# Edits to a nanobody against a Nitrospinota DUF2203 protein

The target was a DUF2203 domain-containing protein from Nitrospinota.

Target sequence: MVANKKFFTVTEANSLIPRLLIDIPKIQKLSERLETDFPDVAQARRNAHLNGGSMHGAEYLRVAKVFQSMIKDLEEKGCILKGIEHGLVDFLGLIEGREVYLCWKLPEQKIEFWHDINGGFAGRRKIQPGDIQEPEPE

Starting nanobody, numbered sequentially along the chain: QVQLVESGGGLVQPGRSLRLSCAASGYINIRIYAAWYRQAPGKQRELVASITFYGSTNYADSVKGRFTISRDNGKNTVYLQMNSLKPEDTAVYYCNVNDRTYWGQGTQVTVSS

Here is the predicted structure of the unmutated complex.
């Protein structure tokens, strides 16, 4: 009933990077479409319902559904999408028993940085060998 | 371009409540990650609360149980309900979206007798 946090190792987070390299750009494009191609969301939705055949309204709903589904999949895996525009993803992890975010940004090929919960992307630091030492029996 | 406007701050006595609001303007489909930070005089800015697209929340230990982050997507607004305020909560509170890319101007919260 407790234990509601998943902590990633660097290895676990790295296993998701190949998918992020594919999916984050797709999410970025869908977000851009939703922001620019449908300036009146309420109008697009009404046109889909009232006119029975408005392709703009139906297209909006289809794009929105794919966008939401892709983000849902990321969050279910424990990826914290912090920013779409810059492709920022964090993973909750531990360094020396402290909660941190393992930090990734498109198009980085692997996890090489972390930051404090308070620090964000701008405060990220490179992972050092000593930062991921296992406690005893190390 | 994204603009964020915080409101709801003020001077209150210990034990009282405040509700902060952060309204986003411009066209925004960036309610993916939103957070409240605070900065007391002479201190570093610190994360207070955050919320993800599907509503997962995180809180600083010092506010857990007293503060609640929430969001109204229809109004494009993020809220911070602050209960049982303490003098230690005195700070400028900032709304942040897109992991420190977009910031508001801040709203002052002062908790004093």
């Amino acid at each position: 009933m407790v234990a509601n946090k998943k902590f990633f190792t660097v290895t676990e987070a790295n296993s998701l990077i190949p998918r992020l390299l594919i999916d984050i750009p797709k999410i970025q494009k869908l977000s851009e479409r939703l922001e620019t191609d449908f300036p009146d969301v309420a109008q697009a939705r009404r046109n889909a319902h009232l006119n029975g055949g408005s392709m703009h309204g139906a297209e909006y709903l289809r794009v929105a559904k794919v966008f939401q589904s892709m983000i849902k999949d990321l969050e279910e895996k424990g990826c914290i999408l912090k920013g779409i525009e810059h492709g920022l993803v964090d993973f909750l992890g531990l360094i020396e028993g402290r909660e941190v975010y393992l930090c990734w940004k498109l198009p980085e090929q692997k996890i090489e940085f972390w930051h404090d919960i308070n620090g964000g992307f701008a405060g990220r630091r490179k992972i050092q060998p000593g930062d991921i030492q296992e406690p005893e029996p190390e | 371009q994204v603009q964020l406007v915080e409101s709801g701050g003020g001077l209150v006595q210990p034990g009282r409540s405040l509700r902060l609001s952060c309204a986003a303007s411009g066209y925004i489909n960036i309610r993916i990650y939103a957070a409240w930070y605070r900065q007391a005089p002479g201190k570093q800015r610190e994360l207070v609360a955050s919320i993800t697209f599907y509503g997962s929340t995180n809180y600083a230990d010092s506010v857990k149980g007293r503060f609640t982050i929430s969001r109204d997507n229809g109004k494009n607004t993020v809220y911070l309900q602050m209960n049982s305020l303490k003098p230690e909560d005195t700070a400028v509170y900032y709304c942040n979206v897109n992991d420190r890319t977009y910031w508001g101007q801040g709203t002052q919260v002062t908790v004093s007798s």

All structures and binding outcomes below came from computation, and none was measured.

1. The first mutant, Y33E with D99V, was computed to be unfavorable relative to the starting design, the initial reference. In that design, Y33 of CDR1 lay against target strand residues I80 and K82, while D99 of CDR3 packed on target K82 and L88 and hydrogen-bonded to K82 backbone to backbone. The mutant could not be placed reliably. Glutamate is a poor partner for isoleucine, so losing the ring may have outweighed any attraction to the lysine.

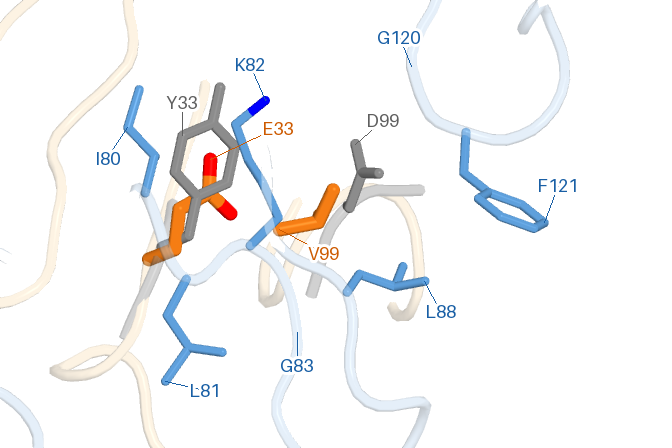
D99V and Y33E laid onto the earlier pose near target I80, K82 and L88, with old side chains gray, new ones orange and target residues blue. In every panel, a dashed line is a polar contact in that particular model; the description keeps to bonds found in a majority of the models.

2. Predicted binding was reduced by T52K, N98F and D99F together. T52 of CDR2 had hydrogen-bonded to target helix residue E75, and N98 of CDR3 had only grazed target K82 and G83. No dependable pose emerged. Lysine may have been too long to replace the threonine, or the new rings may have crowded the target strand.

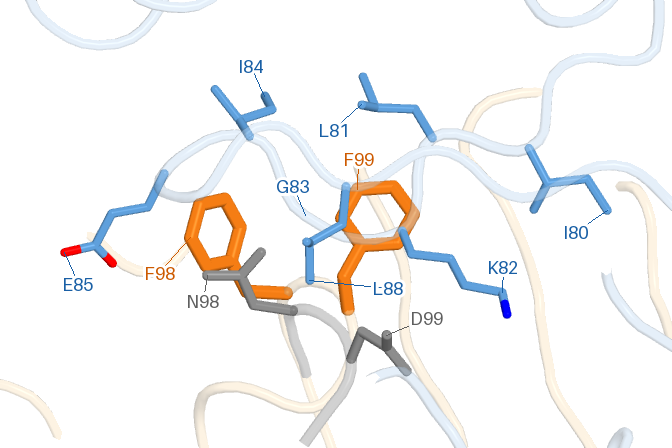
D99F and N98F laid onto the earlier pose beside target K82, G83 and L88.

3. Combining Y33I, Y54L and D99A was predicted to be deleterious. Y54 of CDR2 had rested on target I71, K72 and E75, hydrogen-bonding to the backbone of Q68 and, through its own backbone, to E75. The mutant's position was uncertain, possibly because branched aliphatic side chains could not cover the surfaces that the flat rings had.

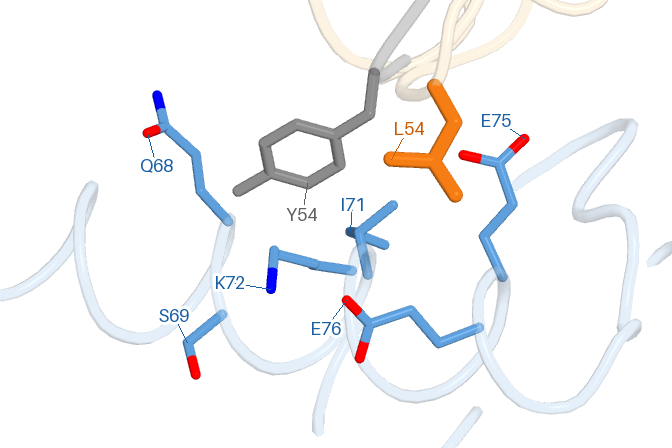
Y54L with target Q68, I71, K72 and E75.

4. For Y33I with T101L, the predicted effect was negative, and the complex was poorly defined. T101 of CDR3 had made no lasting contact with the target. The likelier cause was therefore removal of the ring from target I80 and K82, although an indirect effect on CDR3 could not be excluded.

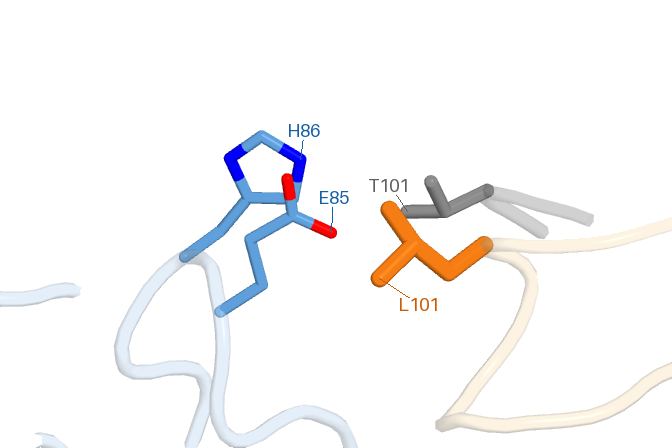
T101L laid onto the earlier pose near target E85 and H86.

5. The pair T52H and T101K was expected to reduce affinity, and it gave no convincing binding geometry. With binder T101 contributing no stable contact, suspicion fell on position 52. Histidine can donate a hydrogen bond, but its bulkier ring may not have reached target E75 as the threonine hydroxyl did.

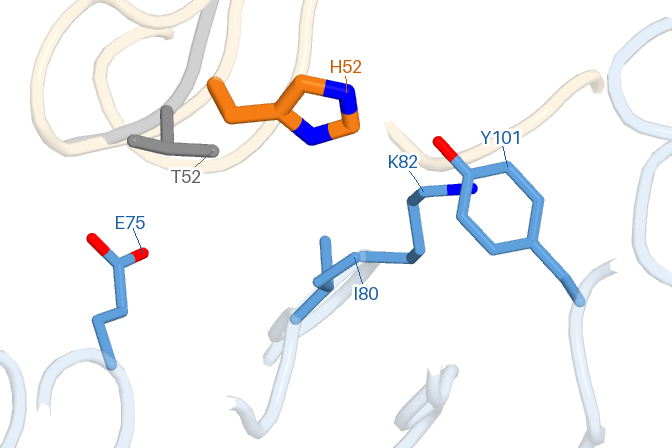
T52H among target E75, I80 and K82.

6. A mutant carrying I28V, T52D and Y102N was computed to be unfavorable and could not be positioned with confidence. I28 of CDR1 had only brushed target E35, and Y102 of CDR3 had no consistent partner. Aspartate at 52 replaced a hydrogen-bond donor with a negative charge next to target E75, making repulsion a plausible explanation.

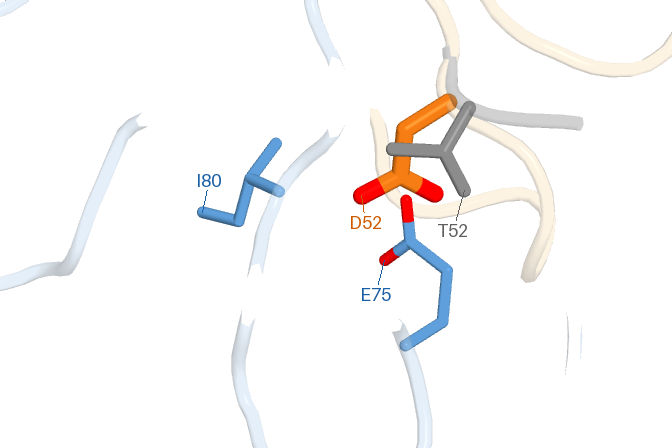
T52D beside target E75 and I80.

7. With N29Y, Y33R and F53Q, predicted binding fell. N29 of CDR1 had been marginally in touch with target F67, whereas F53 of CDR2 had packed on target Q68 and I71, its backbone bonded to E75. The mutant's orientation was unresolved. Losing aromatic packing at 33 and 53, and placing arginine near target K82, could each have contributed.

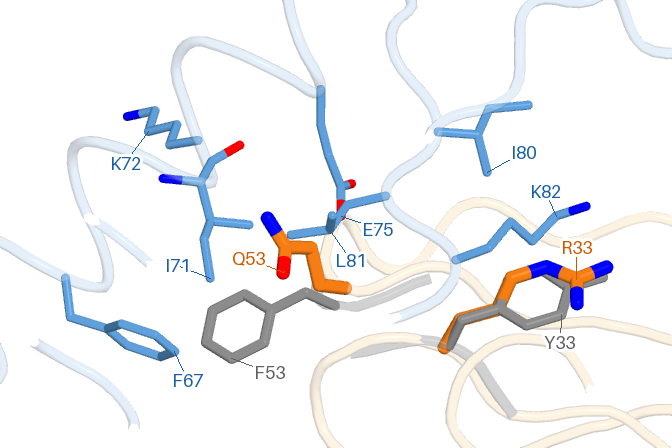
F53Q and Y33R laid onto the earlier pose near target I71, E75, I80 and K82.

8. Y33F, T52S and S56K were jointly predicted to be deleterious, again without a trustworthy pose. Phenylalanine retained the ring at 33 and serine the hydroxyl at 52, while S56 of CDR2 had scarcely reached target E75. The contacts offered no clear explanation, though threonine's methyl group may have helped orient its hydroxyl.

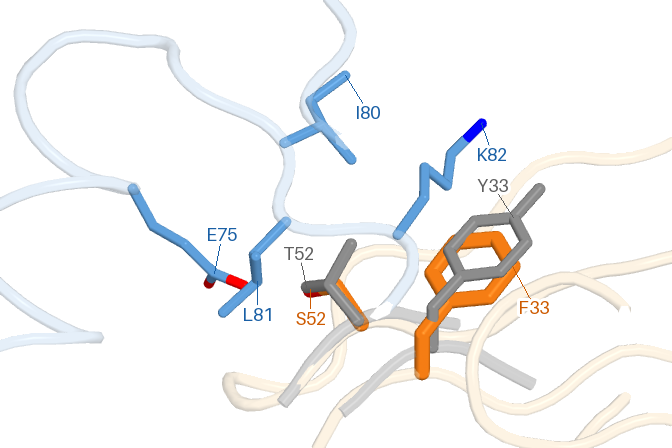
Y33F and T52S with target E75, I80 and K82.

9. The single edit I28L improved predicted binding, and this mutant became the reference. Like isoleucine, the leucine only skimmed target E35, but binder Y102 gained packing against target E85. The local contacts did not account for the gain. Moving the side-chain branch away from the backbone may have let CDR1 settle differently.

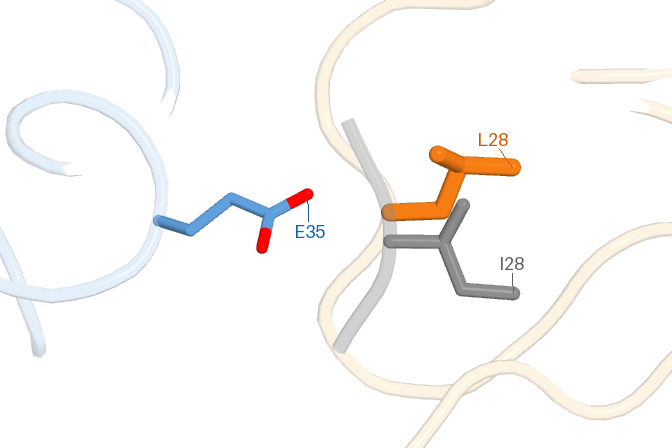
I28L next to target E35.

10. The predicted effect of I32Y, Y33I and F53H was strongly negative. I32 of CDR1 had nestled among target F67, I71, L81 and I84, a hydrophobic patch where helix and strand meet. No credible pose remained. Tyrosine may have been too large for that patch, while the other edits removed the ring at 33 and put a more polar one against target I71.

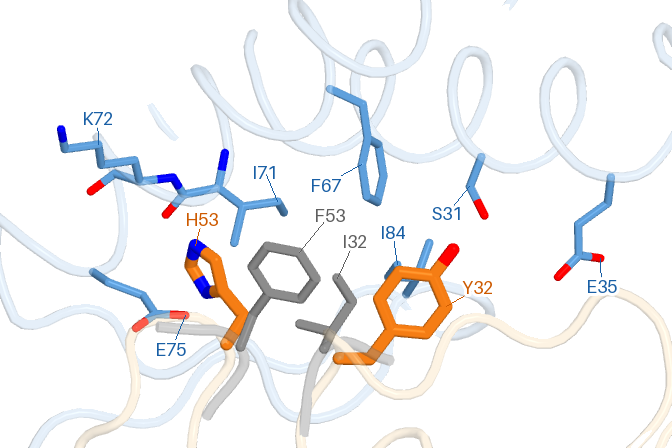
I32Y and F53H laid onto the earlier pose near target F67, I71, E75 and I84.

11. I30P was predicted to be roughly neutral and was not retained. I30 of CDR1 had lacked a steady contact, and proline made only slight contact with target F67. The pose shifted, and binder D99 lost its backbone bond to target K82 and its packing on L88, while binder Y102 lost a hydrogen bond to target E85. These CDR3 contacts appeared dispensable, at least in the shifted pose.

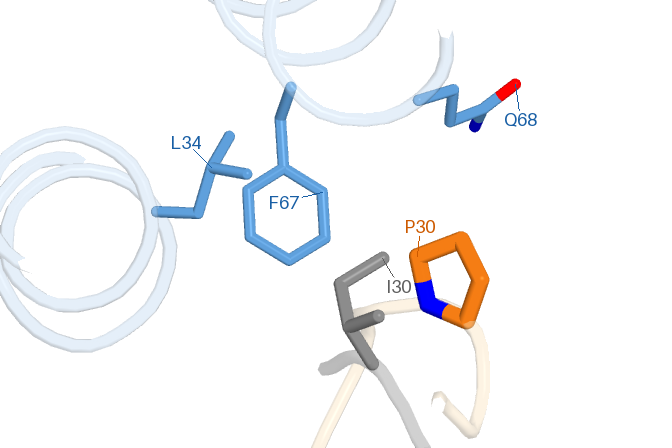
I30P near target L34, F67 and Q68.

12. N29R, Y33F and F53Y were together expected to enhance affinity, and all were carried forward. Where asparagine had just grazed target E35, R29 packed on it and hydrogen-bonded to the backbone of target L34 and E35. Binder I30 also gained packing on L34. F33 and Y53 preserved their predecessors' contacts, suggesting that the gain came from better anchoring of CDR1, although no edit was isolated. Y33F was evidently tolerable, which pointed toward T52S or S56K as the difficulty in mutant 8.

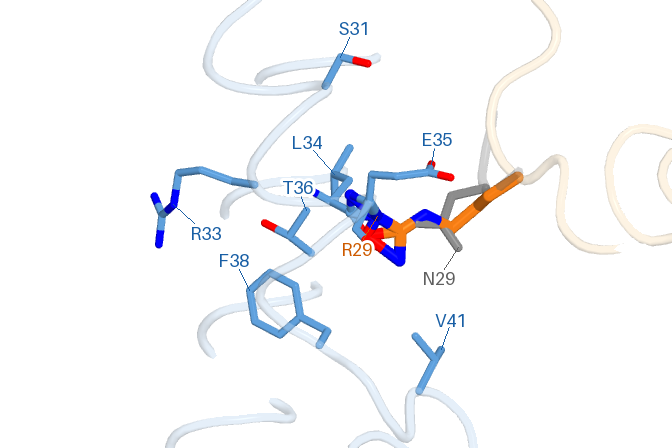
N29R with target L34, E35 and F38.

13. Predicted binding was greatly reduced by Y53W, Y54A and D99Q, and the mutant had no well-defined placement. Tryptophan may have overfilled the space at target Q68 and I71, while alanine removed the ring covering I71, K72 and E75. Glutamine also took away a negative charge near target K82.

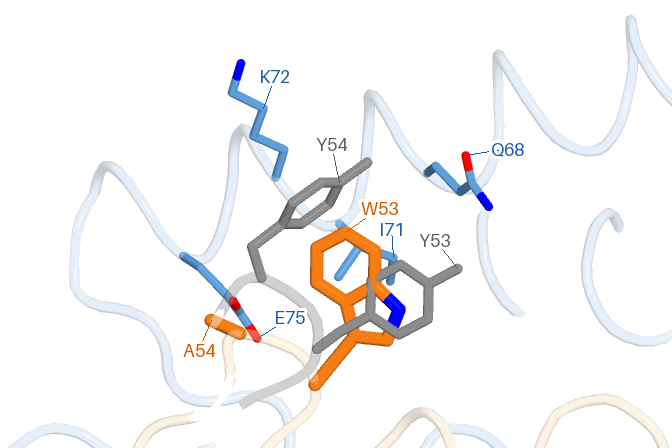
Y53W and Y54A against target Q68, I71, K72 and E75.

14. The combination of Y27F, Y54F and D99E was computed to be favorable and became the reference. F27 of CDR1 packed on target E35, which tyrosine had hardly reached. F54 gave up the hydrogen bond to target Q68 but packed on that residue and kept its other contacts, so the ring seemed more important than the hydroxyl. E99 lay against target K82 and L88 without the earlier backbone bond. Elsewhere, binder I32 gained packing on target K82 and binder Y53 on F67, and binder R100 formed a salt bridge with E85, while R29 ceased to pack on E35. Broader packing may have explained the net gain.

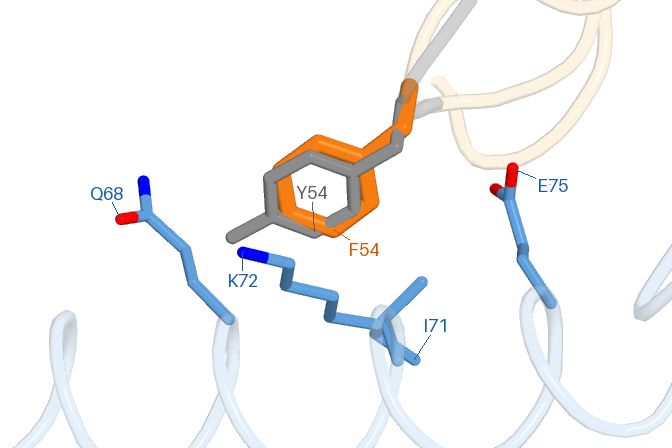
Y54F against target Q68, I71, K72 and E75.

15. R29Y with R31I, both in CDR1, was predicted to be beneficial, and the pair was kept. By then R29 had only glancing contact with target E35, P39 and V41. Y29 likewise only brushed E35, and position 31 had no persistent contact before or after. Instead, binder F27 gained a backbone hydrogen bond to target R45 and packing on R46, and binder L28 reached target F38, although the R100 salt bridge was lost. Removing the arginines may have helped CDR1 approach this positively charged helix.

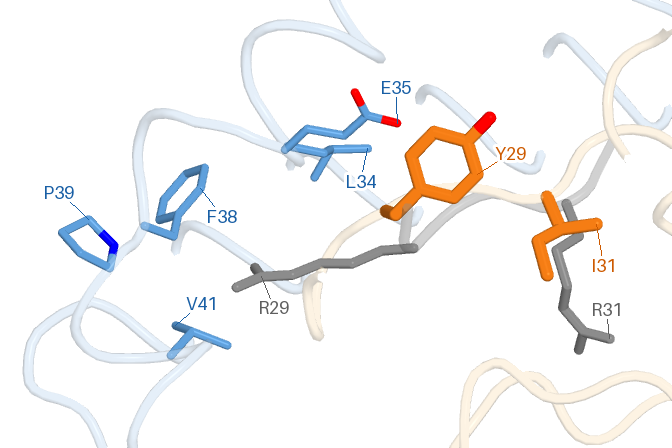
R29Y and R31I near target E35, F38, P39 and V41.

16. For F33Y, F54S and E99D, the predicted effect was negative. Y33 kept the packing on target I80 and K82, and D99 kept that on K82 and L88 while adding a hydrogen bond to the backbone of target F121. S54 hydrogen-bonded to target E75 but no longer packed along the helix. Binder L47 gained contact with target I117, whereas binder L28 lost F38 and binder I32 lost I71 and K82. Since Y33 and D99 had served in earlier references, loss of the ring at 54 was the most plausible cause.

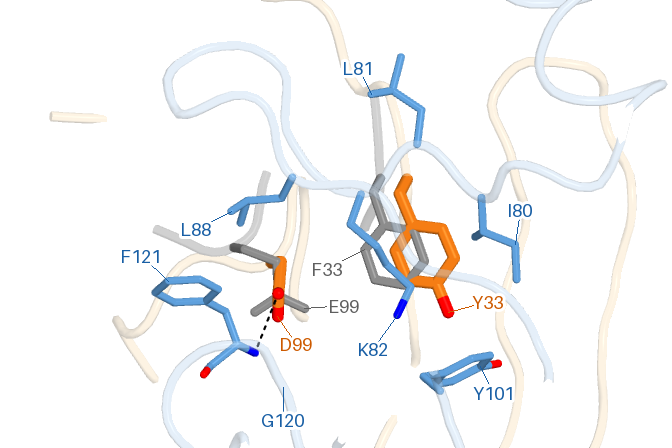
E99D and F33Y with target I80, K82, L88 and F121.

Mutant 15 was the best design overall, with a confidently modelled interface and predicted binding far better than at the start. It carried Y27F, I28L, N29Y, R31I, Y33F, F53Y, Y54F and D99E.

Final nanobody: QVQLVESGGGLVQPGRSLRLSCAASGFLYIIIFAAWYRQAPGKQRELVASITYFGSTNYADSVKGRFTISRDNGKNTVYLQMNSLKPEDTAVYYCNVNERTYWGQGTQVTVSS

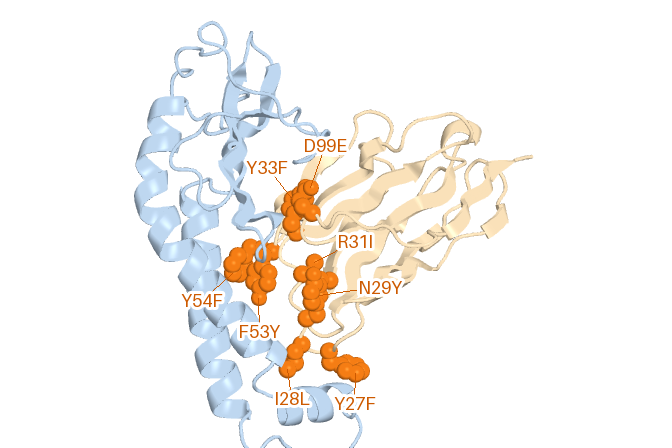
The whole final complex, with the target pale blue, the binder pale orange and side chains that differ from the start as orange spheres.

The predictions favored an interface carried by CDR1 and CDR2. In CDR1, they favored leucine at 28, which in the final model packed among target E35, F38, A42, R45 and Y60, with binder F27 against R45 and R46 and binder I30 against S31, L34, E35 and F67. A compact hydrophobe at 32 suited the patch around target I71, L81 and I84, and phenylalanine or tyrosine at 33 suited I80 and K82. In CDR2, they favored threonine at 52 to hydrogen-bond with target E75, and phenylalanine or tyrosine at 53 and 54 to cover the helix from F67 to E75 while their backbones also bonded to E75. Every successive reference had an acidic residue at CDR3 position 99, beside target K82 and L88.

The predictions disfavored mutants that replaced T52, enlarged I32, removed the acid at 99, or put anything other than phenylalanine or tyrosine at 33, 53 or 54. These edits were always tested in combination, so the individual preferences remained inferences.